# Nanobody swaps against FliW

The target is the flagellar assembly factor FliW from Eubacteriales.

Target sequence: MKIVFEKGLPGFENHKNFEISEIEENPKFKVVNSMDDKSVGFIAVSPFDIKKDYEIKLDADTINLLKIDKPEDVLLLNLVTLGKKLENSTVNLKAPLVMSVKNKLGVQLILQDDKYDIKEPLIGCGKDVSNF

Starting nanobody, numbered sequentially along the chain: DVQLVESGGGVVQPGGSLRLSCVASGYTDDLGFTGWYRQAPGKEREKVAHILTEDLISYADSAKGRFTISRDESKNTVYLQMNSLRPEDTAAYYCRAYRGSVILYYWGQGTLVTVSS

Computed backbone of the complex, before any changes:
Amino acid sequence: MKIVFEKGLPGFENHKNFEISEIEENPKFKVVNSMDDKSVGFIAVSPFDIKKDYEIKLDADTINLLKIDKPEDVLLLNLVTLGKKLENSTVNLKAPLVMSVKNKLGVQLILQDDKYDIKEPLIGCGKDVSNF
Amino acid sequence: DVQLVESGGGVVQPGGSLRLSCVASGYTDDLGFTGWYRQAPGKEREKVAHILTEDLISYADSAKGRFTISRDESKNTVYLQMNSLRPEDTAAYYCRAYRGSVILYYWGQGTLVTVSS
Repeated sequence: MKIVFEKGLPGFENHKNFEISEIEENPKFKVVNSMDDKSVGFIAVSPFDIKKDYEIKLDADTINLLKIDKPEDVLLLNLVTLGKKLENSTVNLKAPLVMSVKNKLGVQLILQDDKYDIKEPLIGCGKDVSNF
Repeated sequence: DVQLVESGGGVVQPGGSLRLSCVASGYTDDLGFTGWYRQAPGKEREKVAHILTEDLISYADSAKGRFTISRDESKNTVYLQMNSLRPEDTAAYYCRAYRGSVILYYWGQGTLVTVSS
């Protein structure tokens, strides 16, 4: 799936064209690769695999930027830092990638409240690696 | 820049063994997602094995029980131990790596494995 981040990503503002794909046999993990420089990429997961009640509010500027008509057109992904084991891995829940699947547009938001962490454990206190 | 260099390929008889190495060079302390892939002549590149984390290791059905992926973080090296090699394992073998939260996604140059009598 190809997505355009018109503003780029924070720290990678010159990278606007991205391809999102699944990791074979671990499809909960996505790869977000720059098409502008194929050596640049990120690993991501759905925040709903981490916190089932994950919630963000989109402001009017974001809705207009992505041309969002309805909620089901929105895809959320959050960047992962893989450690040695899953229990050492974290996900940045404070800075979601917000995408319109219909319009192939995306933006990374930095959430302004303190509800979510930059280094949320990828697996919770249950520590069940089988969920991945 | 991160660079991946595969080595350890060669010619081996059926039933033989080879150990492939992939050395990652660059300014990172930890390897992230790493994997081995192969491409036989006239075929698409396919996964052989990968490590997302030490507790999420996956093998293609054709590799299970015969191949073992591992890595040595102190050497920034990913290995593929290949045992009980068959002629259908003949392919170019490539490694792939992601590193840290700022991920540089690479393919290596490949190393050729030929299994024939």

All structures and binding effects here are computed predictions, and none was measured.

## Candidate 1

E54Y + Y98W ranks worse than the starting design, which remains the incumbent. In CDR2, Glu54 has a salt bridge and a backbone hydrogen bond with target Lys84; in CDR3, Tyr98 lies against target Val31 and Ile43. Losing the charge or crowding that hydrophobic patch could hurt, but the candidate yields no reliable complex to inspect.

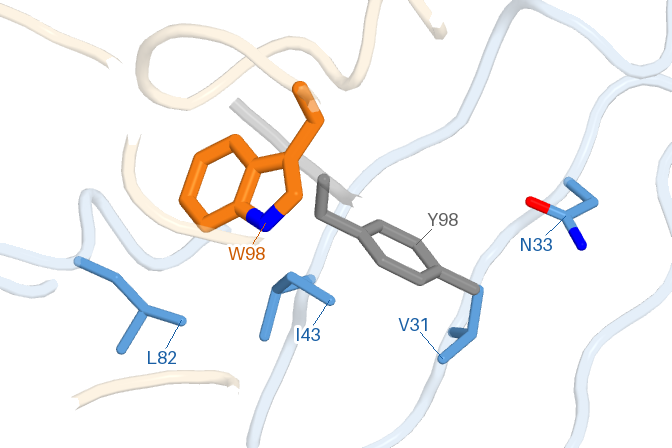
Y98W beside target Val31, Asn33, Ile43 and Leu82, with the old side chain gray, the new one orange and target residues blue. Only one of the repeated predictions is pictured each time, with dashes for its possible hydrogen bonds; the text follows the consensus of the predictions, so the two can differ.

## Candidate 2

S58D + Y59L + Y105F is inferior by the score and is dropped. CDR2's Ser58 hydrogen-bonds to target Glu25, which Tyr59 only grazes, while CDR3's Tyr105 contacts target Asn33 and Ser39. An aspartate near Glu25 might be repelled, though the new binding mode is too uncertain to confirm this.

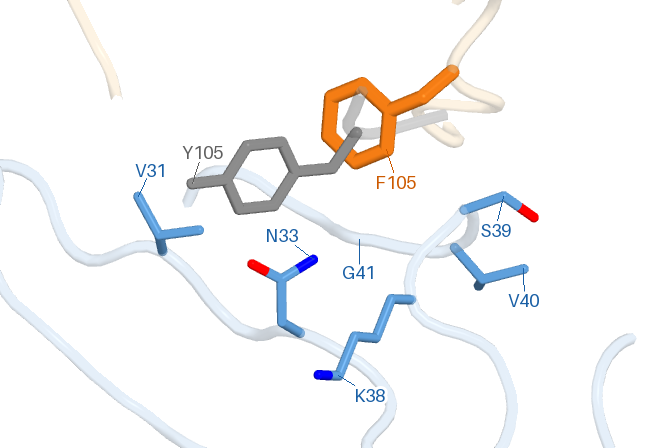
Y105F with target Val31, Asn33 and Lys38 through Gly41.

## Candidate 3

F33Y + I103S + Y105F is expected to enhance affinity greatly and becomes the incumbent. In CDR1, Tyr33 does not steadily hold the phenylalanine's contacts with target Ile23 and Ile43. In CDR3, Ser103 keeps the backbone hydrogen bond to target Gly41 and meets Phe12 and Phe42. Phe105 keeps its backbone bond to target Ser39, trading Asn33 for Val31 and Gly41.

Binder Tyr98 also gains a hydrogen bond to the target's Gly41 backbone. CDR3 may sit better along this strand, but no swap can be credited separately.

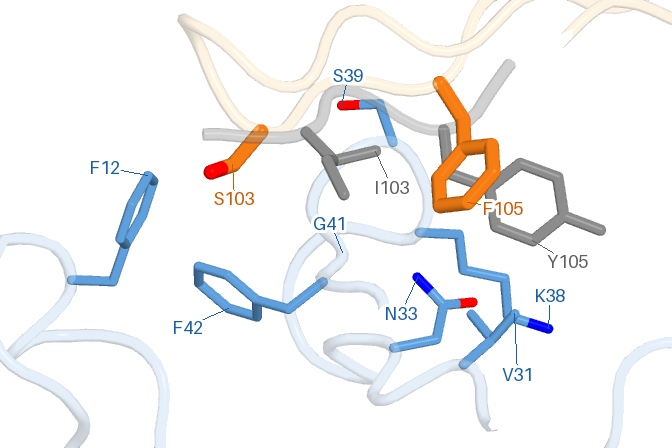
I103S + Y105F with target Phe12, Val31, Asn33, Ser39, Gly41 and Phe42.

## Candidate 4

S58G is a predicted gain and is carried forward. The incumbent's Ser58 touches target Glu25 and hydrogen-bonds to Asn26, whereas glycine hardly reaches either. Binder His50 and Leu52 now meet target Ile23, and framework Lys64 replaces Lys47 as the salt-bridge partner of target Glu25. Removing the side chain seems to let CDR2 settle against a hydrophobic spot.

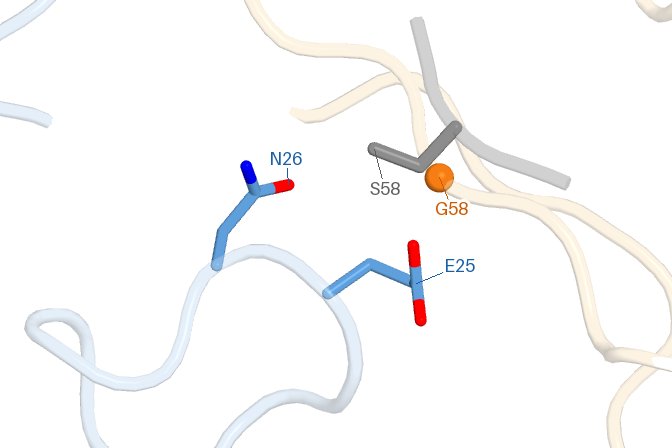
S58G next to target Glu25 and Asn26.

## Candidate 5

G32D + G58S ranks about level, so the incumbent stays. Asp32 gives CDR1 a contact with target Leu82 that glycine lacked. Ser58 recovers its contacts with target Glu25 and Asn26, while binder Tyr33 and His50 lose target Ile23. Since serine alone ranked below glycine, Asp32 may be making up the difference.

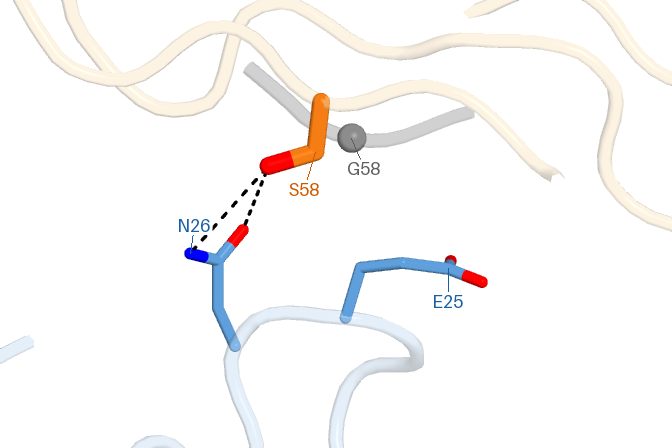
G58S next to target Glu25 and Asn26.

## Candidate 6

L52F + I57Y + F105G is expected to reduce affinity sharply and is discarded. In CDR2, Leu52 nestles among target Ile23, Asn26 and Phe29, and Ile57 just brushes Asn26. The swaps add bulk there while removing the binder ring that covers target Val31. Either change could be costly, and no dependable pose emerges to separate them.

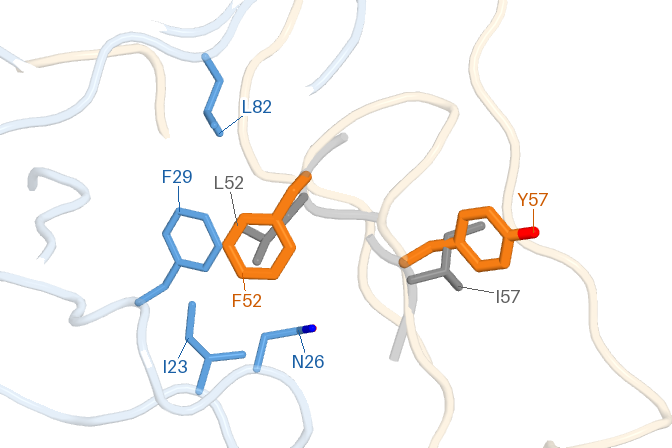
L52F + I57Y with target Ile23, Asn26, Phe29 and Leu82.

## Candidate 7

D55F ranks far below the incumbent. CDR2's Asp55 rests against target Lys85 and Leu86 and hydrogen-bonds to the Leu86 backbone. Phenylalanine touches target Leu86 and Val129 but loses that bond and the Lys85 contact. The added hydrophobic surface apparently cannot replace a well-placed hydrogen-bond acceptor.

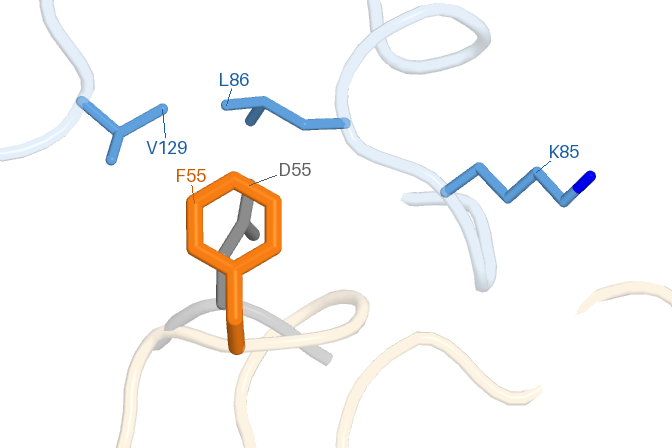
D55F with target Lys85, Leu86 and Val129.

## Candidate 8

E54A + Y98M brings a large predicted loss and is set aside. Ala54 preserves the backbone bond with target Lys84 but gives up the salt bridge and side-chain packing. Met98 still reaches target Ile43 but cannot make tyrosine's hydrogen bond to Gly41. Two polar links disappear together, so their shares of the loss are unknown.

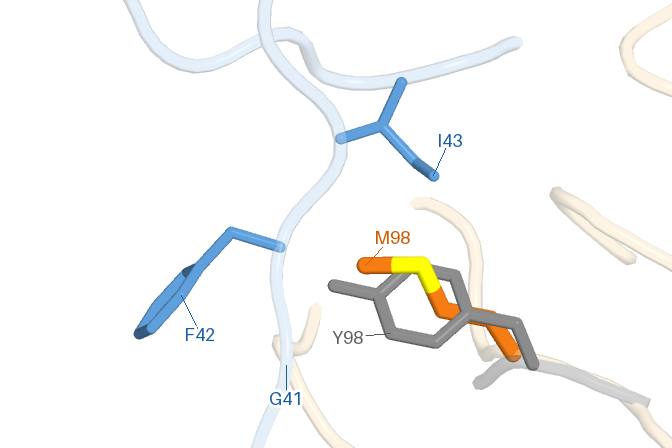
Y98M with target Gly41, Phe42 and Ile43.

## Candidate 9

G58Y + V102I is expected to hurt, and the incumbent holds. Tyr58 lies against target Glu24 and Glu25, but binder His50 loses target Ile23 and Asn26, and the salt bridge from binder Lys64 breaks. In CDR3, Ile102 only skims target Phe12, as valine did. Bulk at binder position 58 is the likelier cause, consistent with the earlier preference for glycine.

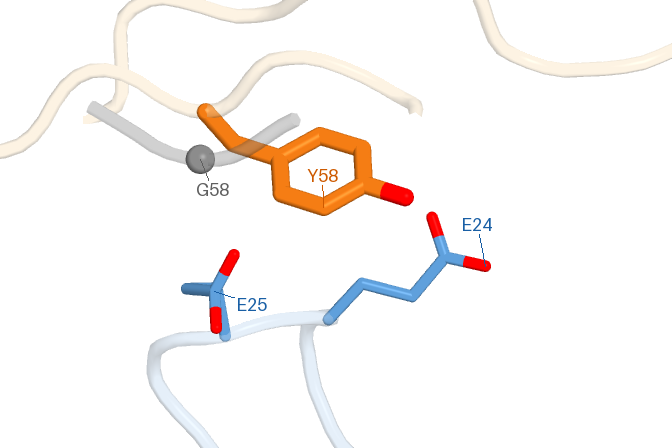
G58Y beside target Glu24 and Glu25.

## Candidate 10

L52G + V102S + F105L is far inferior by the score and is not kept. The swaps strip away the leucine facing target Ile23 and Phe29, make a marginal contact with target Phe12 polar, and replace the ring over target Val31. Reduced hydrophobic packing is a plausible cause, although the model cannot place this binder with confidence.

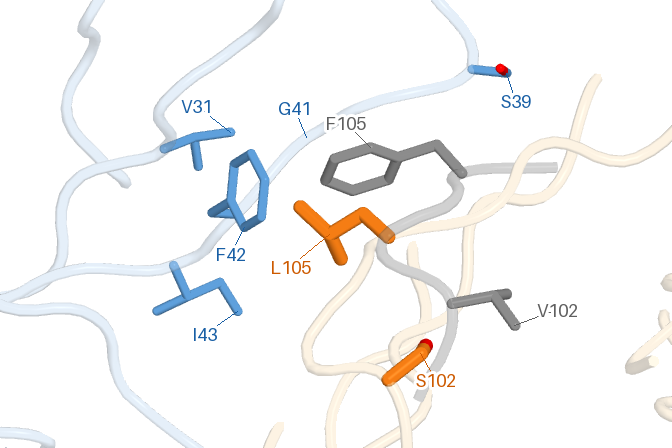
F105L + V102S with target Val31, Ser39, Gly41, Phe42 and Ile43.

## Candidate 11

Y59F + Y98F ranks much worse, leaving the incumbent unchanged. Each swap removes a hydroxyl. Binder position 59 stays at the fringe of target Glu25, whereas Phe98 keeps target Ile43 but loses both packing and hydrogen bonding with Gly41. That bond also vanishes with Met98, which points to the Tyr98 hydroxyl without isolating it.

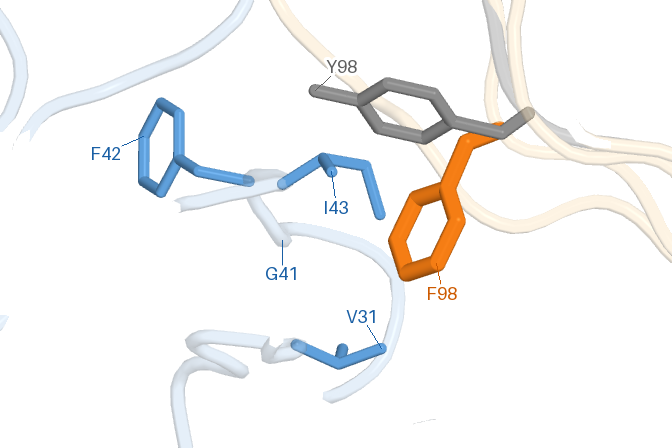
Y98F with target Val31, Gly41, Phe42 and Ile43.

## Candidate 12

G32V + G100Q is expected to help and takes over as the incumbent. Neither glycine had a lasting target contact. Val32 in CDR1 now meets target Leu82, while Gln100 in CDR3 lies against target Thr81 and Leu82 and hydrogen-bonds to the Leu82 backbone. Framework Glu73 adds a salt bridge to target Lys84. Together, the swaps appear to fill unused space around this loop with matching hydrophobic and polar groups.

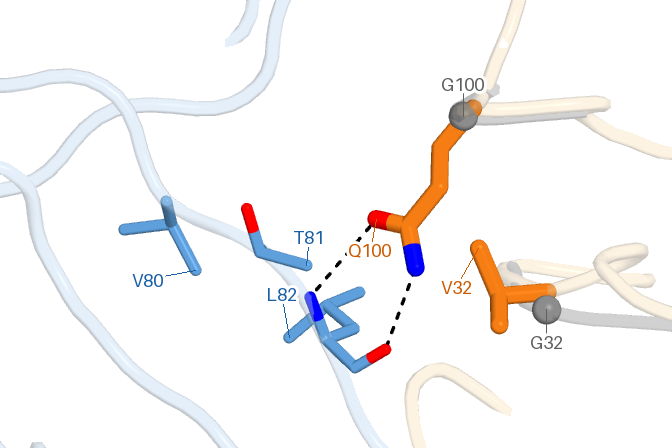
G100Q + G32V with target Val80, Thr81 and Leu82.

## Candidate 13

T53E + D55W + F105T is a steep predicted loss and goes no further. CDR2's Thr53 sits against target Leu82 and Lys85, Asp55 bonds to the target's Leu86 backbone, and Phe105 covers target Val31. Tryptophan removes the same acceptor as D55F did, which may contribute, but without a trustworthy pose the cause stays open.

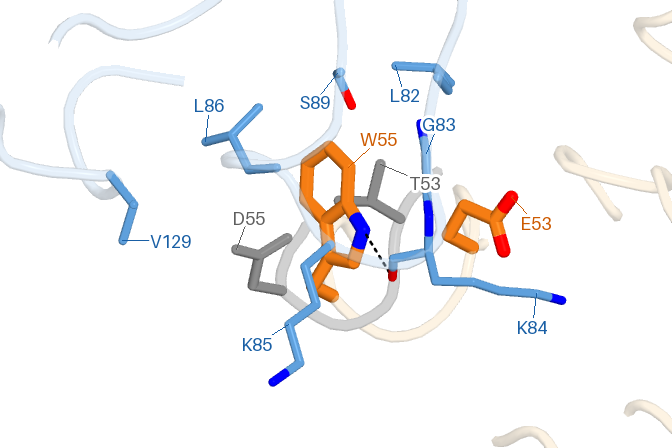
D55W + T53E with target Leu82 through Leu86, Ser89 and Val129.

## Candidate 14

L52F + V102I falls far behind the incumbent in rank. Phe52 retains leucine's contacts with target Ile23, Phe29 and Leu82 but loses Asn26, and Ile102 remains peripheral. Binder Tyr33 loses target Ile43, and binder Glu73 loses its salt bridge. The ring may fit poorly and shift its neighbours, though V102I is never tested alone and could share the blame.

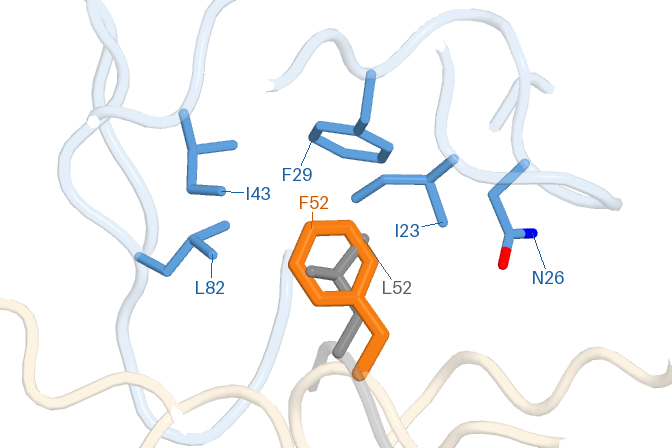
L52F among target Ile23, Asn26, Phe29, Ile43 and Leu82.

## Candidate 15

L52I + T53V + S103G is expected to reduce affinity substantially and is dropped. Ile52 no longer reaches target Leu82, while Val53 keeps threonine's contacts and adds target Leu86. Gly103 maintains the backbone bond to target Gly41 but loses Phe12 and Phe42. Poorer packing at binder positions 52 and 103 may outweigh the added contact.

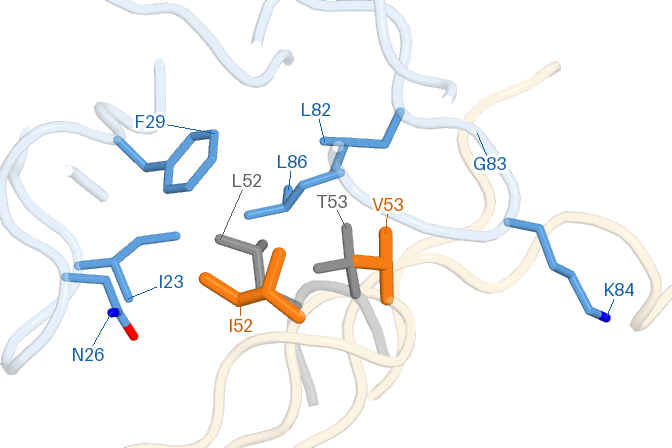
L52I + T53V with target Ile23, Asn26, Phe29, Leu82, Lys84 and Leu86.

## Candidate 16

V32Y + I57G + Y59N leaves predicted affinity essentially unchanged, and the incumbent is retained. Tyr32 extends valine's contact with target Leu82 to Gly83 and Lys84. Gly57 gains a backbone hydrogen bond to target Asn26, and Asn59 stays marginal. Meanwhile, binder Leu52 loses target Asn26 and binder Thr53 loses target Leu82, so gains and losses may cancel.

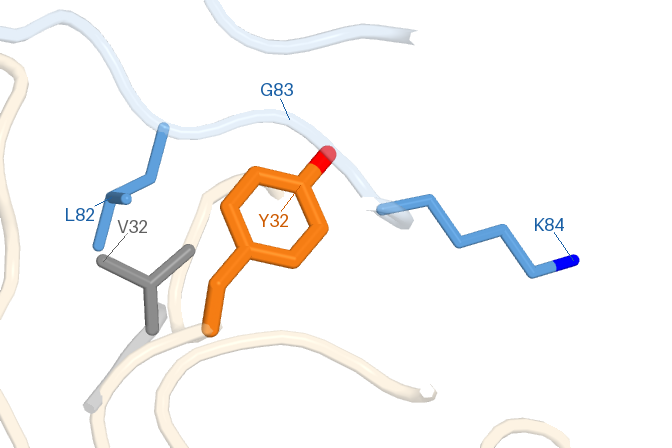
V32Y with target Leu82, Gly83 and Lys84.

## The best design

Candidate 12 is the overall best, carrying G32V + F33Y + S58G + G100Q + I103S + Y105F. It ranks far above the start, and its interface is predicted with confidence.

Final sequence: DVQLVESGGGVVQPGGSLRLSCVASGYTDDLVYTGWYRQAPGKEREKVAHILTEDLIGYADSAKGRFTISRDESKNTVYLQMNSLRPEDTAAYYCRAYRQSVSLFYWGQGTLVTVSS

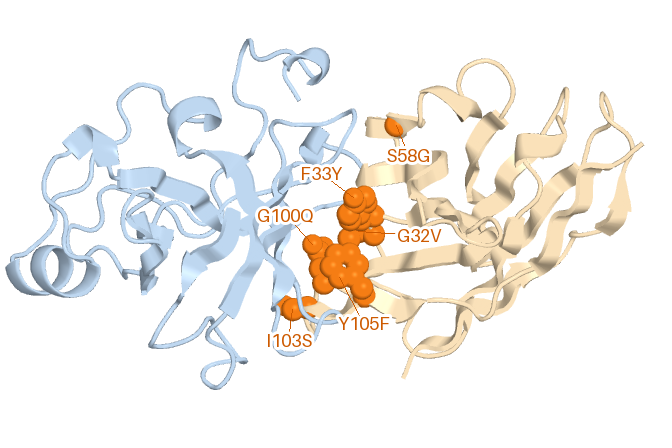
The whole final complex, with the target pale blue, the binder pale orange and side chains that differ from the start as orange spheres.

## What FliW wants from a binder

Along target Ser39 to Ile43, the predictions favor backbone pairing from CDR3 positions 103 and 105. The preferred combination has a small serine at 103, phenylalanine at 105 over target Val31, and tyrosine at 98 to hydrogen-bond to target Gly41.

Around target Thr81 to Leu86, they favor hydrophobic contact with Leu82 surrounded by polar links. Binder Val32 and Thr53 provide packing, Gln100 and Asp55 bond to the target backbone, and Glu54 and Glu73 sit at target Lys84. Binder position 32 appears to tolerate varied side chains.

Near target Ile23 to Phe29, they favor leucine at binder position 52 and glycine at 58. This arrangement leaves binder His50 bonded to target Asn26, Lys64 paired with target Glu25, and Tyr33 against target Ile23 and Ile43 in the final model.

The predictions argue against an aromatic residue at binder position 55 and, less directly, against bulk at 58, removing the charge at 54, or replacing Leu52, Tyr98 or Phe105. Only S58G and D55F are tested singly, so the other preferences are inferred from combined swaps.